# Designing a minibinder for a type II secretion system G protein

The target is a type II secretion system (T2SS) G family protein from Burkholderiales.

Target sequence: MALLLSISVPKYFHSLDYSKEVILKENLRVVRKTIDQYYSDAGHYPDDLDELVAKKYLRALPVDPITDSTATWILIAPEDIKSGKLFDLHSGAQGATRDGIAFSQL

Starting minibinder sequence: SVYELFAQLFEIMEEEGYSPDEASDLLEDIIDELAYDYDYDDYYYNPYILYYEVVKKLEKNHPEIIKKLKEAQ

A model of the two together, with the target as the first chain:
């Protein structure tokens, strides 16, 4: 019997949750930096995440580890809507981090 | 999956006496440091690269964790 099977199942699920939180935060940071780089190059914001992939700023759409989906991101437009459609993003997942911060507020 | 790799790392850290909060804070600090390095951004599209860079940082600064990780493999 493997050592992991002797460990409490609730403890293992907490570790998976923590790993997903870490990855979610990293995915948000990478996409936000990619949006900034696109803006620096193009002089305007992208229209959506698909444009970042199409123009090779991202290799693939990011997967939200909480929803296990590329389709649940909430996209935030810039204040000047003439400058593009994608300025920022948040997770569309329900729930909160272990510290009580909603996934959608990260 | 990469989530299972990080989960194993969390379990080792908890066996080494880190609370869940301490483990998460340490890993997030390491990831923030790696993300601040401008040259490192090219690797974040592959989360397995992130995991191995985190392991490298831990091996340097917290070798006890990585010793246990290698023993569990």
């Amino acid at each position: 019997m493997a050592l992991l099977l002797s460990i409490s199942v609730p403890k293992y699920f907490h570790s998976l949750d923590y790993s997903k939180e870490v990855i979610l935060k990293e995915n948000l940071r990478v996409v936000r930096k990619t949006i900034d780089q696109y803006y620096s190059d193009a002089g305007h914001y992208p229209d959506d995440l698909d444009e970042l992939v199409a123009k090779k700023y991202l290799r693939a759409l990011p997967v939200d580890p909480i929803t296990d989906s590329t389709a649940t991101w909430i996209l935030i437009a810039p204040e000047d809507i003439k400058s593009g459609k994608l300025f920022d993003l948040h997770s569309g997942a329900q729930g909160a981090t272990r510290d009580g911060i909603a996934f959608s507020q990260l | 999956s990469v989530y299972e790799l990080f989960a194993q790392l969390f379990e080792i850290m908890e066996e080494e006496g880190y609370s869940p909060d301490e483990a998460s804070d340490l890993l997030e600090d390491i990831i923030d440091e790696l993300a601040y390095d401008y040259d490192y951004d090219d690797y974040y599209y592959n989360p397995y690269i992130l995991y191995y860079e985190v392991v490298k940082k831990l091996e340097k600064n917290h070798p006890e964790i990585i010793k246990k990780l290698k023993e569990a493999q």

All structures and binding effects described here are computational predictions, and none has been measured.

## Round 1: F10L

F10L replaces an aromatic ring in the binder's first helix with a smaller, branched side chain. The starting design has no reliable docked position, so F10 has no assignable contacts.

The predicted change in binding is a decrease. The variant also fails to dock convincingly, leaving no contacts to explain the loss. The starting design remains the parent sequence, on which the next mutation is made.

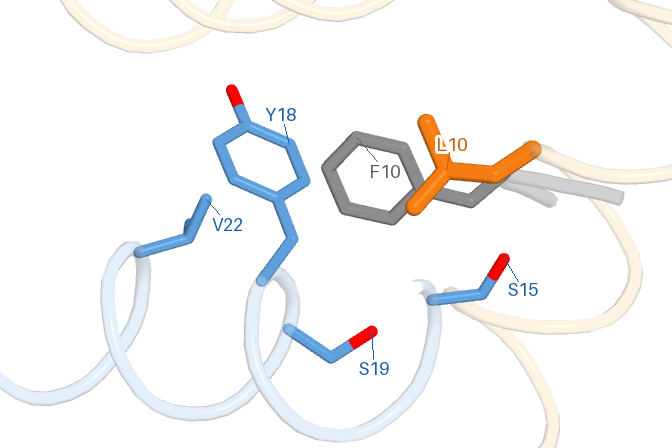
F10L near target S15, Y18, S19 and V22, with the old side chain in gray, the new one in orange and target residues in blue. Dashes in these pictures mark polar contacts in a single prediction; the text counts only contacts that most of the models share.

## Round 2: Y44I

Y44I exchanges a tyrosine in binder helix 3, also without known partners, for a compact hydrophobic residue.

By prediction, Y44I makes little difference to binding. I44 does settle against target V30 and P62, a nonpolar pair suited to isoleucine, but the mutation is not kept.

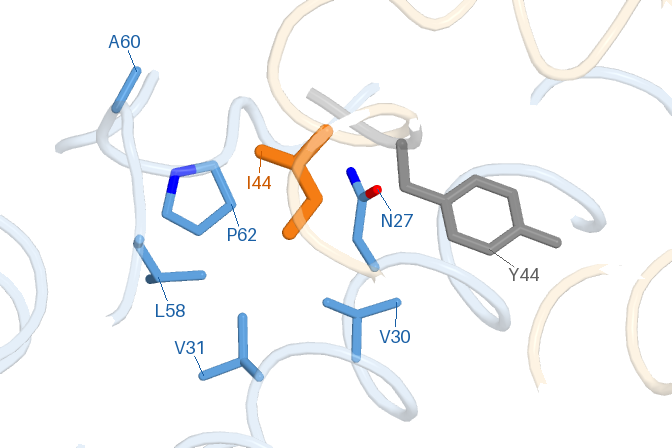
Y44I near target N27, V30, L58 and P62, with the old binder laid onto the new pose.

## Round 3: Y3F

Y3F removes the hydroxyl from a tyrosine at the start of helix 1, whose contacts in the undocked parent are unknown.

Modeling suggests that the binder loses affinity upon Y3F. Neither version has a dependable pose, so the cause is unclear. Y3 stays.

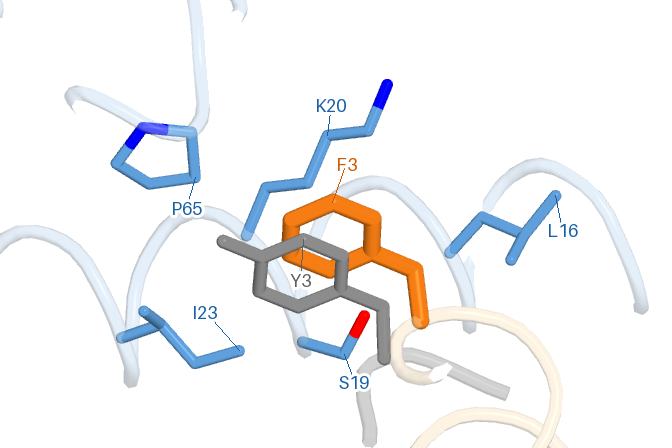
Y3F near target S19, K20, I23 and P65.

## Round 4: Y36E and Y44I

Y36E puts an acid in binder helix 2 and is paired with Y44I. Neither tyrosine has established contacts.

Predicted binding increases. I44 again rests on target V30 and P62, while E36 only grazes target R29. Since Y44I alone is about neutral, Y36E appears to make the difference, at least alongside I44. A negative charge plausibly suits the neighborhood of target R29 and K33. The double mutant becomes the parent sequence.

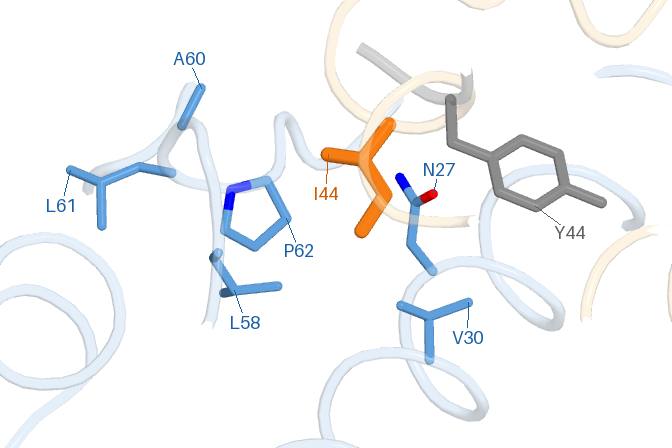
Y44I near target N27, V30, L61 and P62, with the old binder laid onto the new pose.

## Round 5: A7T and F10V

A7T and F10V place two beta-branched residues in helix 1. In the parent, A7 lies against target S15 and L16, and F10 against target Y18, S19 and V22.

The pair is a large predicted loss for binding, and the binder no longer docks reliably. Threonine may crowd the alanine's site, valine covers less surface than a ring, and both are less suited to helices. Their effects cannot be separated, and both are dropped.

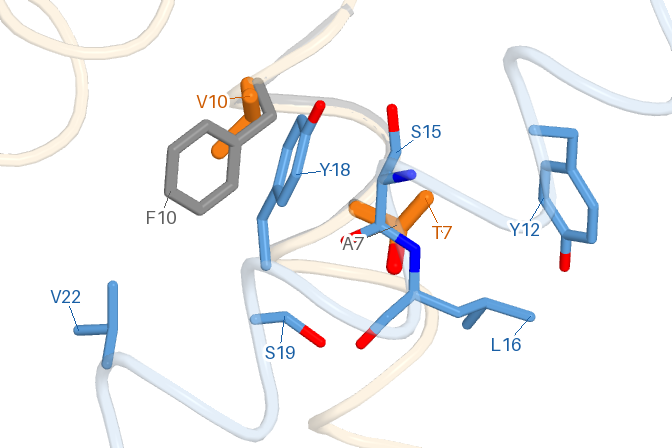
A7T and F10V near target S15, L16, Y18, S19 and V22, with the variant laid onto the earlier design's pose.

## Round 6: E11R

E11R reverses a charge in helix 1, where the binder's glutamate contacts target S15.

Modeling suggests that the binder loses much of its affinity, and no trustworthy pose remains. Repulsion between the arginine and nearby target K11 is a likely cause. The parent sequence is unchanged.

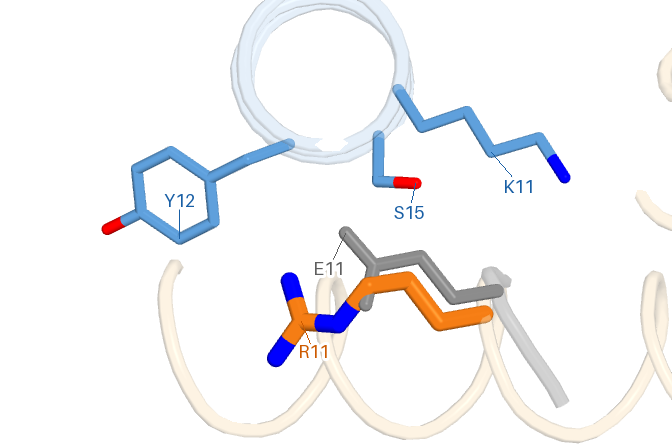
E11R near target K11, Y12 and S15.

## Round 7: I31P

I31P introduces proline into helix 2, at a residue that leans on target E26.

The computed change in binding is a steep decrease, with no clear docked arrangement. Proline cannot donate a backbone hydrogen bond, so it probably distorts the helix as well as removing the isoleucine's contact. I31 is retained.

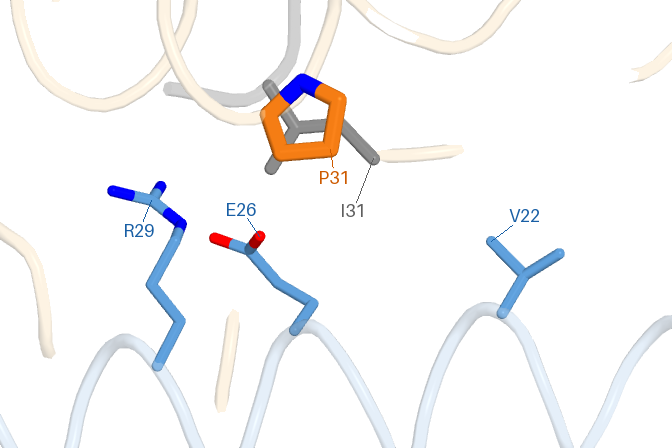
I31P near target V22, E26 and R29.

## Round 8: F10L

F10L is now made in a parent that docks, with F10 covering target Y18, S19 and V22.

F10L is a predicted loss for binding, and the pose becomes uncertain. Together with rounds 1 and 5, this suggests that the site needs the breadth of an aromatic ring more than hydrophobicity alone. Leucine is rejected.

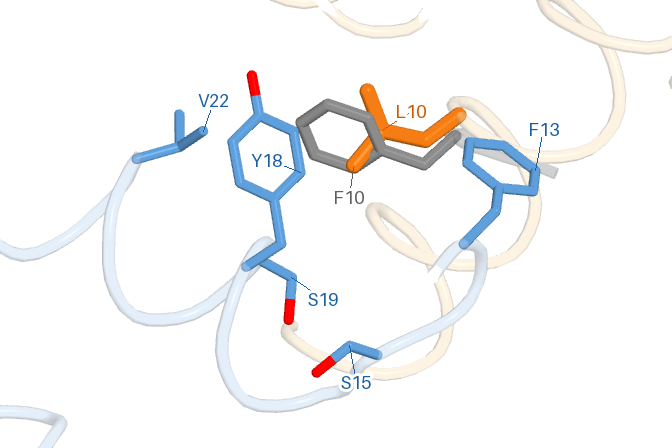
F10L near target S15, Y18, S19 and V22.

## Round 9: E11L

E11L replaces the binder glutamate touching target S15 with an uncharged, helix-favoring residue.

Modeling suggests that the binder gains affinity. L11 contacts both target K11 and S15, and binder F10 now reaches S15 too. Leucine can lie along the hydrocarbon stem of a lysine, and that packing may be worth more here than an opposite charge. E11L joins the parent sequence.

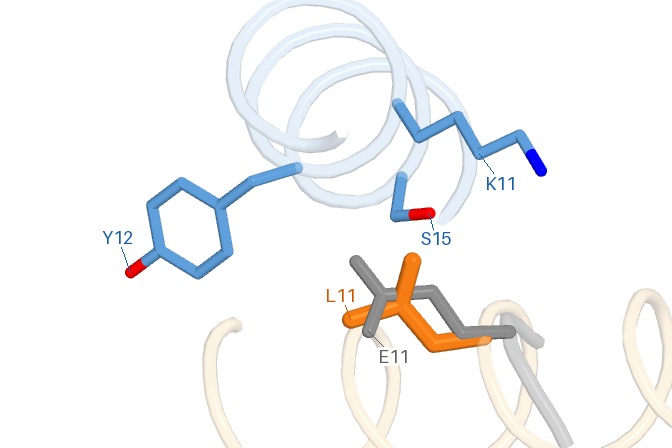
E11L near target K11, Y12 and S15.

## Round 10: A35V

A35V enlarges a small side chain in helix 2. A35 touches target R29 and makes a backbone hydrogen bond to target K33.

The predicted effect on binding is an increase. V35 reaches target V30, and neighboring binder E36 forms a salt bridge with K33. The extra methyl groups probably extend the nonpolar contact around V30 and may help seat the acid. A35V is carried forward.

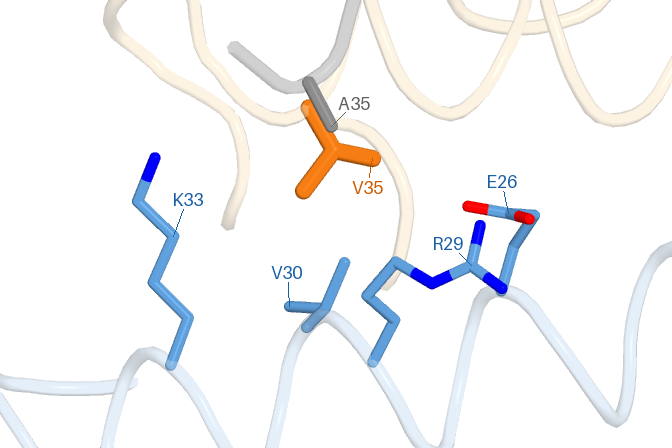
A35V near target R29, V30 and K33.

## Round 11: E36K and D41Q

E36K reverses the charge that pairs with target K33. D41Q neutralizes a helix 3 aspartate resting on target L58.

Together they are a severe predicted loss for binding. K36 scarcely meets K33, and binder V35 loses its contact with V30. Q41 hydrogen bonds to the backbone of target Y57, and binder L11 picks up target I7, evidently without compensating. Replacing a salt bridge with like charges is a plausible cause, although neither mutation is tested alone. Both are discarded.

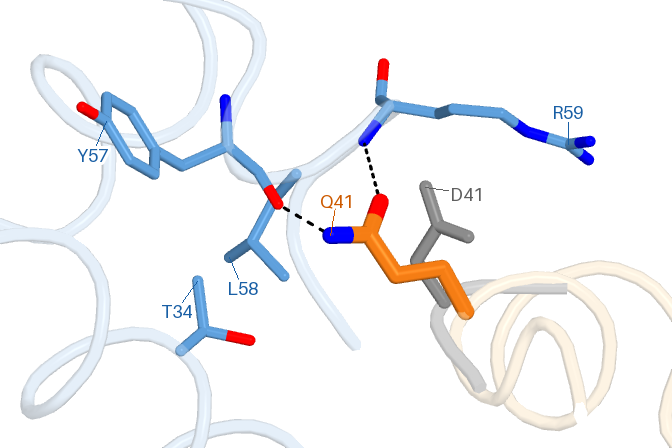
D41Q near target T34, Y57, L58 and R59.

## Round 12: D41Y

D41Y puts a large aromatic residue in place of the aspartate beside target L58.

Modeling suggests that the binder loses affinity. Y41 lies against target Y57 instead of L58. Both replacements at this position shift toward Y57 and remove a negative charge near target R59, so a short acid may fit this loop better. D41 stays.

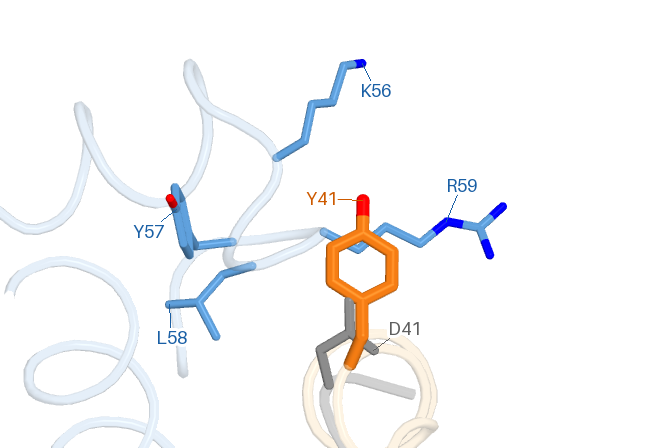
D41Y near target K56, Y57, L58 and R59.

## Round 13: L11R

L11R places a positive charge where the binder's leucine meets target K11 and S15.

Computed binding falls sharply, and the complex loses its defined pose. As in round 6, the arginine probably conflicts with the charge of target K11, and here it also replaces favorable packing. L11 is retained.

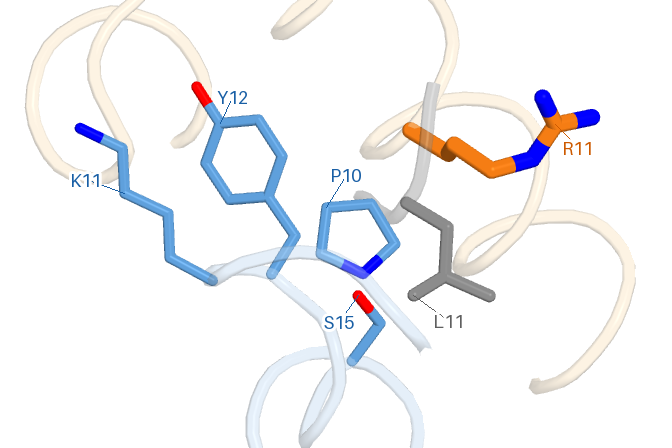
L11R near target K11, Y12 and S15.

## Round 14: F10Y, D21Q and D32E

F10Y adds a hydroxyl to the ring contacting target Y18, S19 and V22. In helix 2, D21Q removes an acid paired with target R98, and D32E lengthens one that lies along target R29 and forms a salt bridge with it.

The combination is a predicted gain for binding. Y10 covers S15, Y18 and S19, and E32 keeps both interactions with R29. Q21 only brushes target D99, and binder S24 loses its hydrogen bond to R98. The links to R98 thus seem dispensable in this combination, but the contacts do not explain the gain or single out a mutation. All three enter the parent sequence.

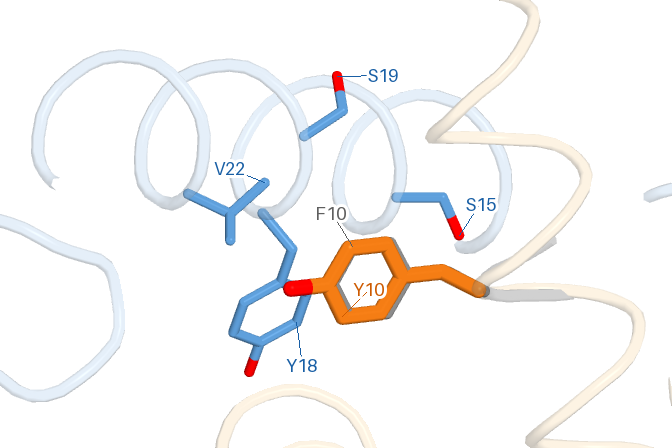
F10Y near target S15, Y18, S19 and V22.

## Round 15: L11R

L11R is made in the updated parent, where L11 still contacts target K11 and S15.

Modeling suggests a large loss of affinity, again without a credible pose. The same result in three backgrounds supports a local mismatch, probably with the positive charge of target K11. The parent sequence keeps leucine.

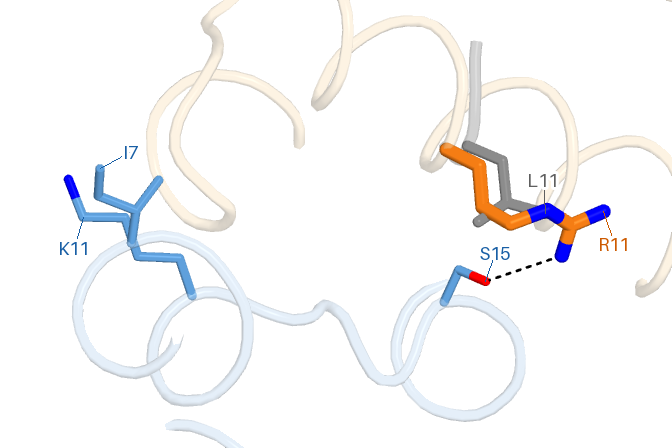
L11R near target I7, K11 and S15.

## Round 16: S24V

S24V replaces a small polar residue in helix 2 that makes only glancing contact with target Y18.

The predicted change in binding is a large decrease, and docking becomes unreliable. So slight a contact does not account for the loss, though a branched side chain might crowd Y18 or disturb the helix. S24 stays.

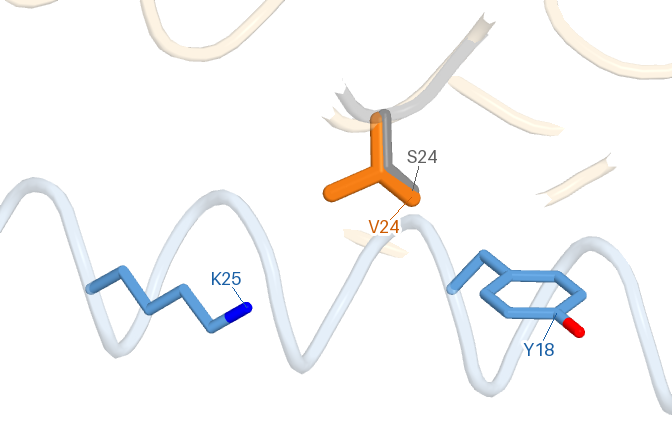
S24V near target Y18 and K25, with the variant laid onto the earlier design's pose.

## Round 17: P47N

P47N substitutes a polar amide for a helix 4 proline that has no persistent contact with the target.

P47N is essentially neutral for predicted binding. N47 skims target I23, E26 and N27, probably too lightly to contribute. The mutation is not adopted.

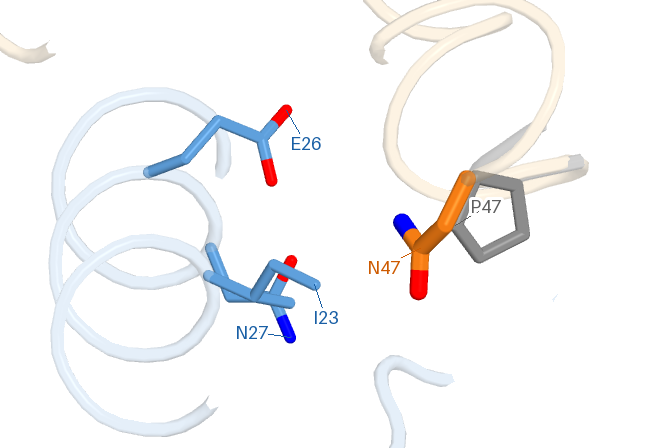
P47N near target I23, E26 and N27.

## The resulting design

The best design is the parent sequence from round 14, carrying F10Y, E11L, D21Q, D32E, A35V, Y36E and Y44I. It is predicted to bind far better than the starting design, and its interface is modeled with confidence.

Final sequence: SVYELFAQLYLIMEEEGYSPQEASDLLEDIIEELVEDYDYDDYIYNPYILYYEVVKKLEKNHPEIIKKLKEAQ

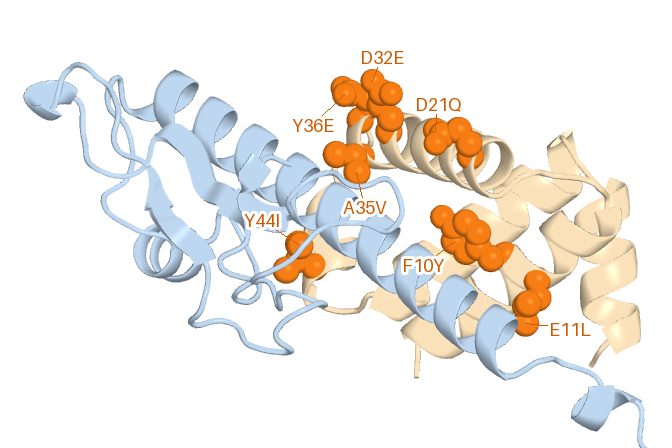
The final complex, with the target in pale blue, the binder in pale orange and side chains that differ from the start as orange spheres.

## What this target wants from a binder

Along the target helix from K11 to I23, the predictions favor close packing by binder helix 1. Position 10 suits an aromatic ring against S15, Y18 and S19, and position 11 suits leucine against K11 and S15. Small A7 fits beside S15 and L16, while binder V2, Y3 and F6 cover I23.

Farther along, the models favor nonpolar side chains around target V30, supplied by binder V35, Y40 and I44, with I44 also reaching P62. Binder I31 and L50 rest on target E26. Acids meet the surrounding positive charges: binder E14 pairs with target K11, E28 with K25, E32 with R29, E36 with K33 and D42 with R59. Of these acids, only positions 32 and 36 are varied, so the others rest on the modeled structure alone. Aspartate is preferred at position 41, beside target L58 and R59.

The predictions disfavor arginine at binder position 11, smaller aliphatic residues at 10, valine at 24, proline at 31 and tyrosine at 41. Lysine at 36 and threonine at 7 are also suspect, although each appears only alongside another mutation.